Mutating a minibinder against a thioredoxin family protein

The target is a thioredoxin family protein from Mycoplasma phocimorsus: MLLETTKSQLGNTLETGTKLLVFHAVWCPPCKMLKGELEQLDKLDLLPIFRVDIDVDKQFATDHGVQSIPTGFVYKDGQIVDKFQGFQTVDQLKSLVEKYL

The starting binder is: NASEKTLERIALKIAKAFFELGKLKSPGVGLNREIFVKPGFDFFLLMLRKLKTDEGRIEFIRKQIDIIKENFPDYPSEKQVKILEDLVKELQ

In silico complex, binder last:
Amino acid sequence: MLLETTKSQLGNTLETGTKLLVFHAVWCPPCKMLKGELEQLDKLDLLPIFRVDIDVDKQFATDHGVQSIPTGFVYKDGQIVDKFQGFQTVDQLKSLVEKYL
Amino acid sequence: NASEKTLERIALKIAKAFFELGKLKSPGVGLNREIFVKPGFDFFLLMLRKLKTDEGRIEFIRKQIDIIKENFPDYPSEKQVKILEDLVKELQ
């Protein structure tokens, strides 16, 4: 599942299991390329993937200390256990998240 | 075809252009120049290197101009569009 969302729409979704949370913007070229890689990762059916537009939910990005985009966080049972900054390939994303599945 | 040094300079200018636009659109997010520009530079340089010809690189830069125009229609993106248009001319 790959979903565009906000903090309020997520509710308590990040509190359980393994999730990938990615901050982006529509004007961000590496973010647009990353979306394609996230679509490929989603086809592997490994974990839910959530995208948050920083122009839509600035506070959620600020609360995560986002200073660049794209930036992603791997959540495991409500805790951030890993992160990435910048463009990543599907192979890099798979290697990252597999550590926590 | 453009030199490696030219591709590095182009990549840096594109990354800086998008940083300035991002700071303008999302001032409350705390985007940081050094932290934002470095991964952007790496991304644009990778893309420019993979394209192998200046014709492909021109097309890629024009796509970035389209992104800016679509998401920052006139003001305050005018300066950044001009920067990228000049890069296209340089490769022609």

All structures and mutation effects here are computed predictions, not measurements.

Round 1 makes F44M in helix 2 of the starting binder, where phenylalanine rests against target P29. Under F44M, predicted affinity goes down sharply, so the template, the best design so far, stays unchanged. Methionine still meets target P29, but binder Q64 no longer does. A flat ring probably fits this proline better than a flexible chain.

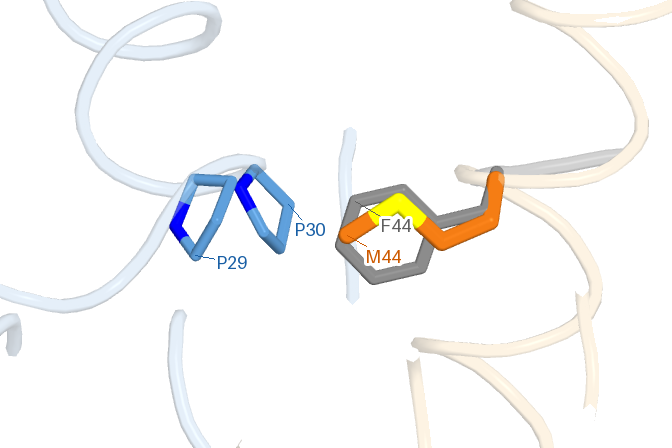
F44M near target P29 and P30, with the old side chain gray, the new one orange and target residues blue. Throughout, dashed lines are the polar contacts of just the one model drawn; the text goes by what most predictions agree on, which may be fewer bonds.

Round 2 tries F36H in helix 2, where phenylalanine touches target W27 and S68. Introduced into this binder, it is a predicted setback for binding and is dropped. Histidine keeps target S68 and hydrogen bonds to the backbone of I69, but loses W27. The new bond apparently cannot replace the aromatic packing.

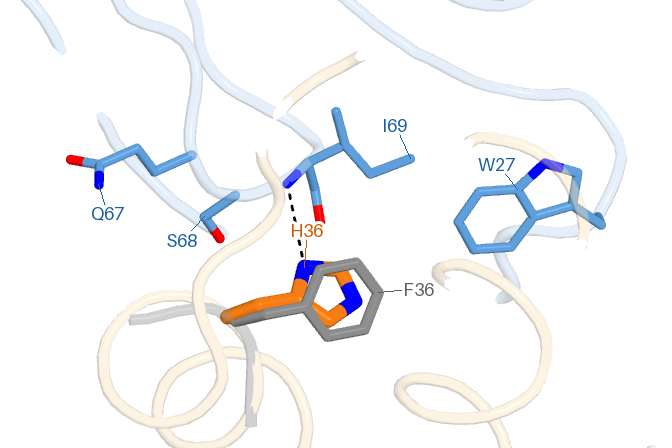
F36H near target W27, Q67, S68 and I69.

Round 3 pairs Q64Y and I67T in helix 3. Binder Q64 touches target P29, and I67 lies against target W27 and K32. Once both are made, the binder is expected to grip far more loosely than the template, which stands. Tyrosine retains the proline contact, while threonine only grazes target W27. Lost hydrophobic coverage is a plausible cause, though tyrosine's bulk may contribute.

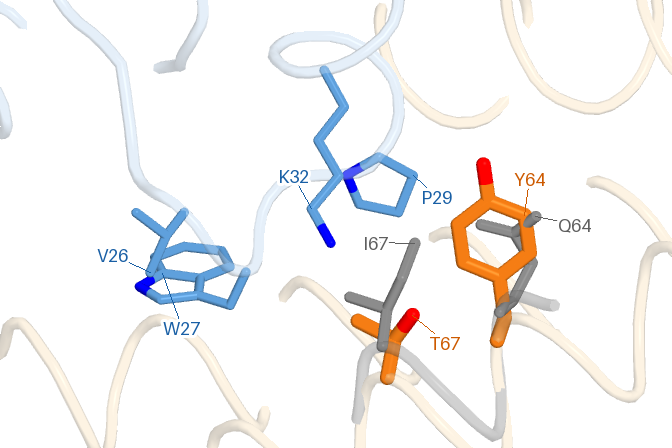
Q64Y and I67T near target V26, W27, P29 and K32.

Round 4 combines N1P at the binder's amino terminus with F19Y in helix 1. Neither original residue has a steady target contact. The variant shows better predicted binding and becomes the template. Neither new residue engages the target steadily either, so contacts do not explain the gain, and neither mutation can take sole credit.

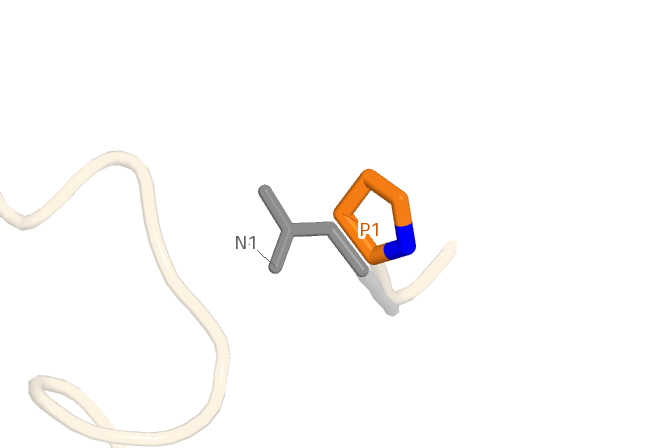
N1P, with no target residue close enough to draw.

Round 5 makes L31I in the loop after helix 1 and M47S in helix 2. Leucine brushes target W27, I54 and V66 through S68, while methionine meets target M33. Engineered into the template, the pair loosens predicted binding and is discarded. Isoleucine only skims target Q67, serine loses M33, and the binder shifts, breaking its G28 backbone hydrogen bond to target T62. Either original residue may help seat the binder.

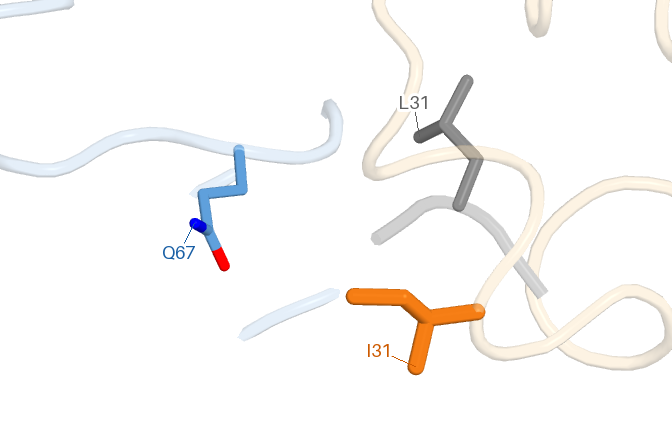
L31I near target Q67, with the old binder laid onto the new pose.

Round 6 combines S26F, at a loop serine that hydrogen bonds to target D55, with F36S, whose ring in this template touches target W27, S68 and I69. The predicted effect is strongly unfavorable for binding, and neither is kept. The binder shifts, with F26 meeting target I54 instead of D55 and S36 just reaching target P30. Losing both a polar anchor and an aromatic contact probably accounts for this.

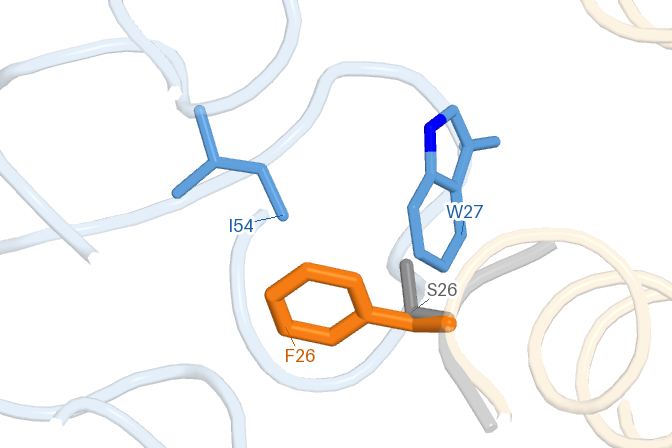
S26F near target W27 and I54, with the old binder laid onto the new pose.

Round 7 makes S26Y, again beside target D55, and F43D in helix 2, where phenylalanine covers target P29, P30, M33 and F87. Under these mutations, predicted affinity falls steeply, and the template stands. The binder moves, and although tyrosine still bonds to target D55, aspartate retains only M33. A charge on this nonpolar patch is the likelier culprit, though it is not tested alone.

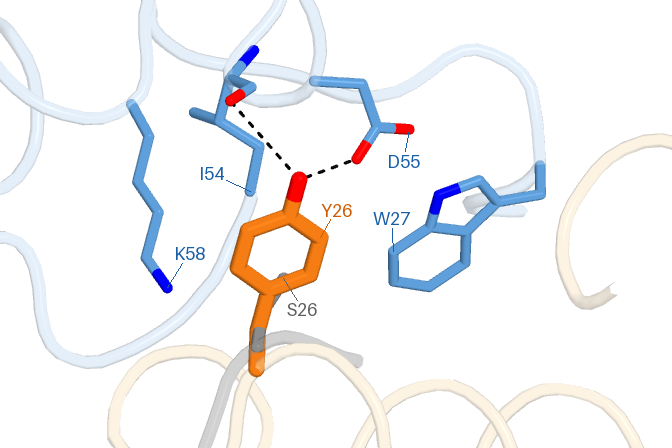
S26Y near target W27, I54, D55 and K58, with the old binder laid onto the new pose.

Round 8 pairs N32S with N71V. Binder N32, in the loop, lies against target Q67 and bonds to it backbone to backbone, while N71 in helix 3 touches target W27. Together they are a major predicted setback for binding and are dropped. No reliable bound arrangement emerges, so contacts cannot explain the loss. Serine might alter the loop's shape, or branched valine might strain the helix.

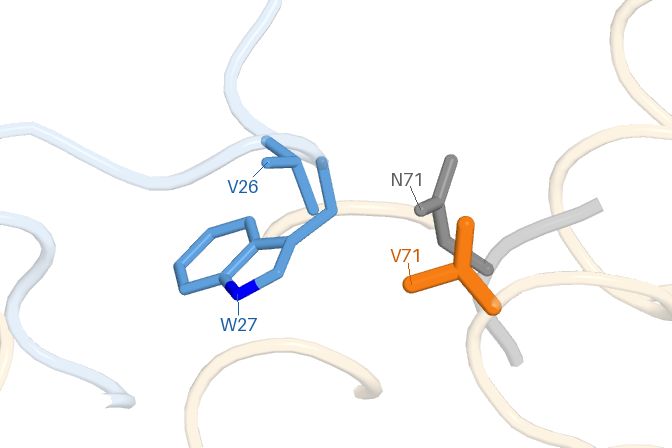
N71V near target V26 and W27.

Round 9 tries F43P, replacing the ring over target P29, P30, M33 and F87. Once it is made, the binder is expected to hold far more loosely than the template, which remains. The variant cannot be placed on the target with confidence. Proline probably both uncovers the nonpolar patch and distorts helix 2.

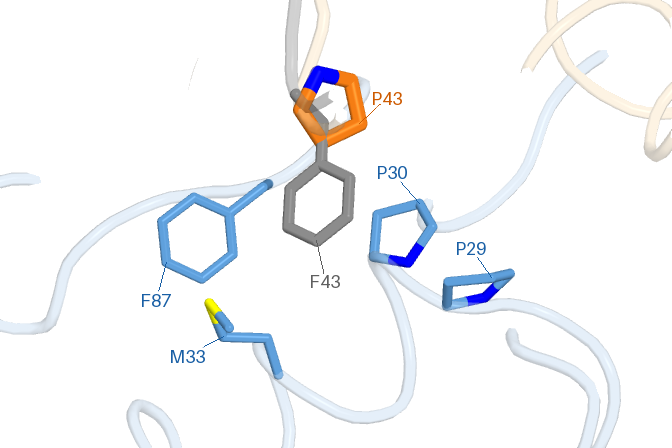
F43P near target P29, P30, M33 and F87, with the variant laid onto the earlier pose.

Round 10 combines S26N and N71A, whose original residues contact target D55 and W27, respectively. The variant shows poorer predicted binding and is set aside. Asparagine hydrogen bonds to target D55 and K58, and alanine still touches W27. However, binder K25 loses target W27 and binder V29 loses target I54, so disturbed packing may outweigh the added bond.

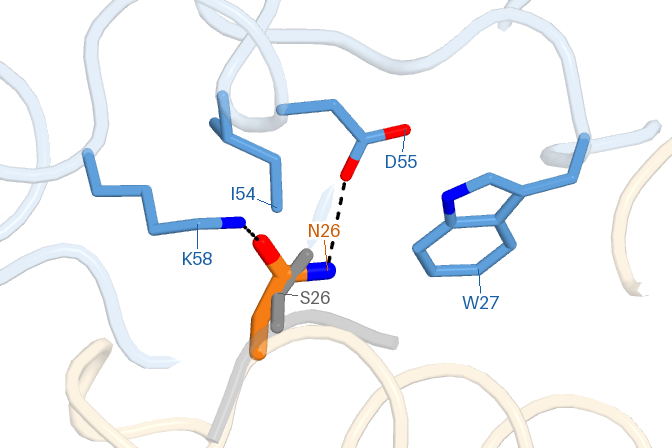
S26N near target W27, I54, D55 and K58.

Round 11 makes K25V in helix 1, where lysine lies along target W27 and D55, and N32L, at the loop's link to target Q67. Engineered into the template, they greatly weaken predicted binding and are not kept. The binder's placement becomes uncertain. Both variants that replace binder N32 end this way, hinting that asparagine shapes the loop, but each carries another mutation.

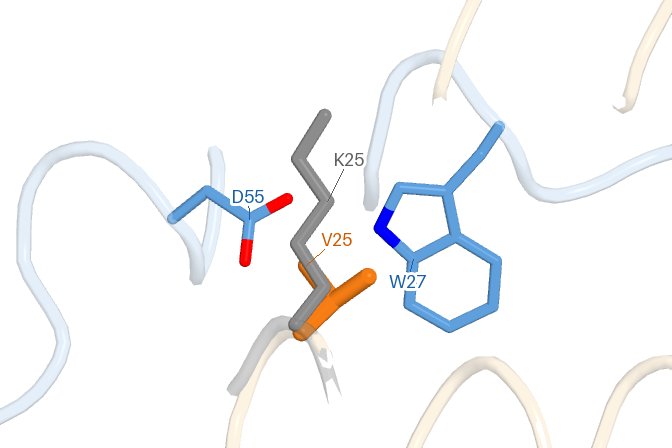
K25V near target W27 and D55, with the variant laid onto the earlier pose.

Round 12 tries L31H and M47W, replacing the leucine that skims several target loop residues and the methionine on target M33. The computed effect on binding is strongly unfavorable, and both are discarded. Neither new residue holds a contact, and the binder shifts, losing its hydrogen bonds to target D55 and T62. As in round 5, changing these positions seems to unseat the loop.

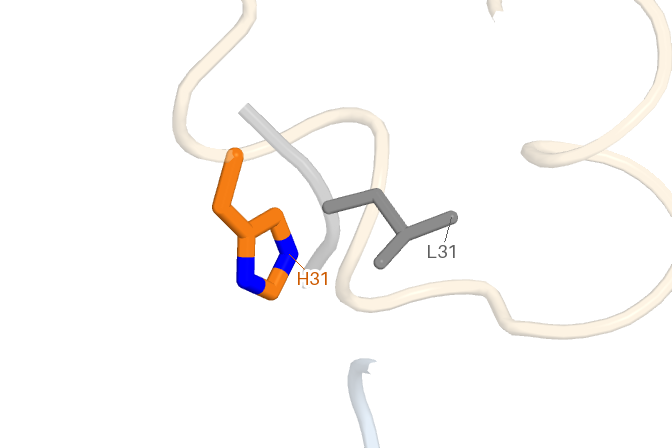
L31H, with the old binder laid onto the new pose and no target residue close enough to draw.

Round 13 makes F44L at the helix 2 ring facing target P29. Under F44L, predicted affinity drops sharply, leaving the template as it is. Leucine hardly reaches the proline. Since methionine also fares badly here, hydrophobicity alone seems insufficient, and the aromatic face probably matters.

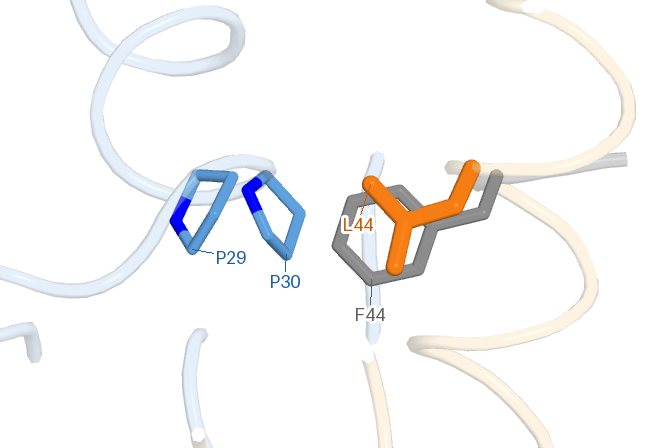
F44L near target P29 and P30.

Round 14 tries F18V in helix 1, at another ring against target P29. Introduced into the template, it is a large predicted setback for binding and is dropped. Valine touches both target P29 and W27, so the contacts alone do not explain this. The smaller side chain may leave a gap or support the binder's fold less well.

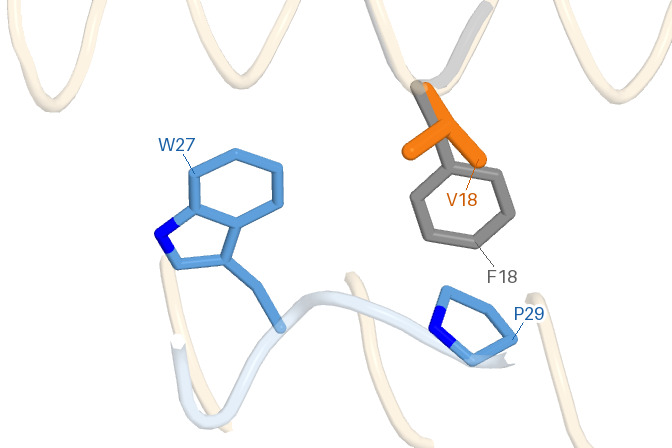
F18V near target W27 and P29.

Round 15 makes P39N in helix 2, where proline lightly touches target G86. With this mutation, the binder is expected to grip more tightly, and it becomes the template. Asparagine sits against target G86 and hydrogen bonds to S68. Binder I35 gains target S68 and binder L46 gains target F87, although binder M47 loses target M33. Removing proline may let the helix settle more snugly.

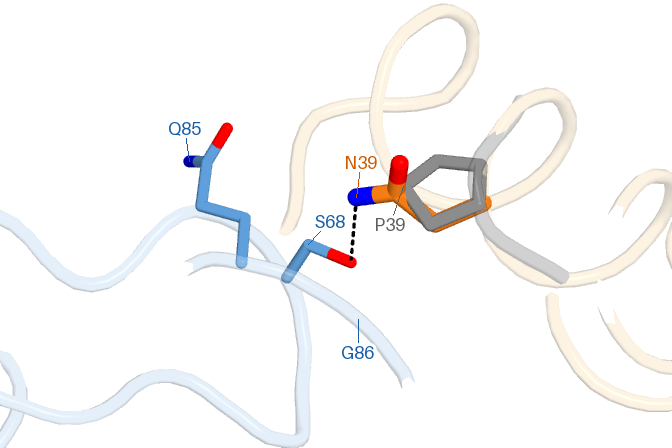
P39N near target S68, Q85 and G86.

Round 16 pairs G30P, at a loop glycine grazing target V66 and Q67, with Q80F in helix 4, which has no steady target contact. The variant shows essentially unchanged predicted binding and is not adopted. Proline makes only glancing contacts and phenylalanine no lasting ones, suggesting that both positions are peripheral. Binder N39 loses its hydrogen bond to target S68 at no evident cost.

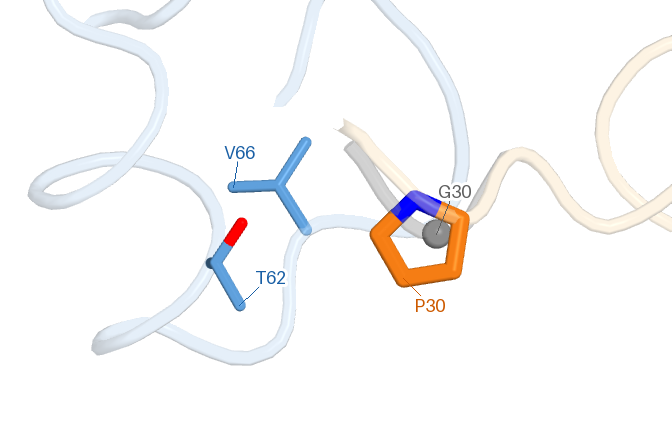
G30P near target T62 and V66.

Round 17 tries N39H, replacing the asparagine that meets target S68 and G86. Engineered into the template, it roughly preserves predicted binding, so asparagine stays. Histidine lies against target Q85 and G86 without the S68 bond. The gain in round 15 therefore probably owes more to packing at target G86, or to removing proline, than to that bond.

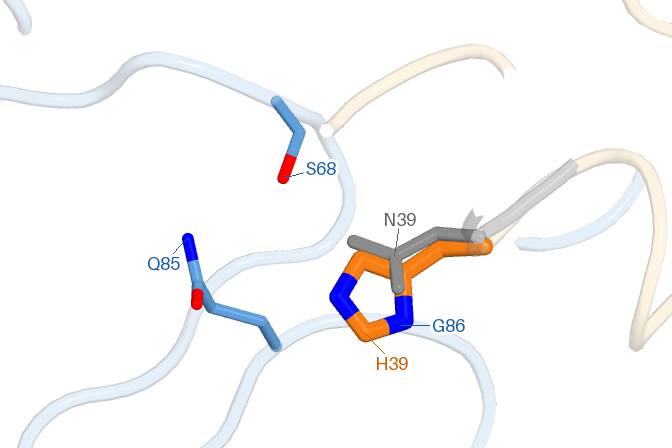
N39H near target S68, Q85 and G86.

Round 18 makes P73A in the loop after helix 3, where proline has no lasting target contact. The predicted effect is neutral for binding, and the template is retained. Alanine does not engage the target either, which likely explains the tolerance.

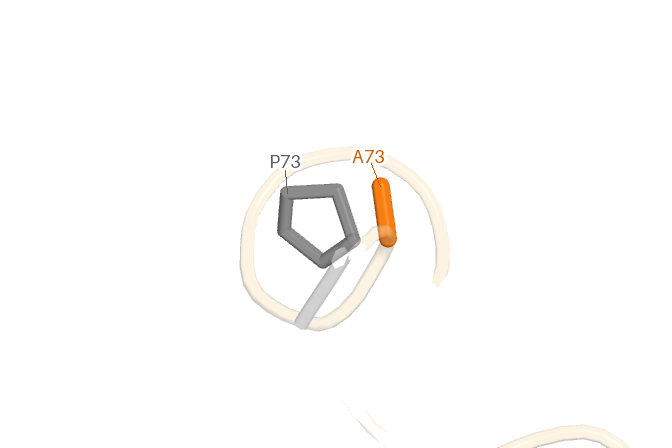
P73A, with no target residue close enough to draw.

The best design overall carries N1P, F19Y and P39N, and is predicted to bind better than the start, with a confidently modelled interface: PASEKTLERIALKIAKAFYELGKLKSPGVGLNREIFVKNGFDFFLLMLRKLKTDEGRIEFIRKQIDIIKENFPDYPSEKQVKILEDLVKELQ

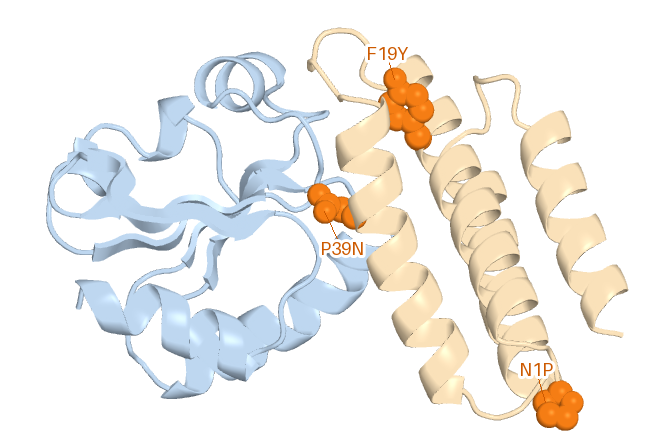
The final complex, with the target pale blue, the binder pale orange and side chains that differ from the start as orange spheres.

The predictions favor a binder that covers target W27, P29, P30, M33 and F87 with aromatic and hydrophobic side chains. Single mutations support keeping phenylalanine at binder positions 18, 36, 43 and 44. Paired mutations suggest, less firmly, keeping binder K25, I67 and N71 against target W27, along with hydrophobic residues like the binder's L31 and M47.

Around that core, the predictions favor a binder loop that hydrogen bonds through the small S26 to target D55, and through the backbones of G28 and N32 to target T62 and Q67. At binder position 39, they prefer asparagine or histidine to proline against target G86. They disfavor shrinking the central rings, putting charge or proline on the nonpolar patch, and giving up packing to gain a hydrogen bond.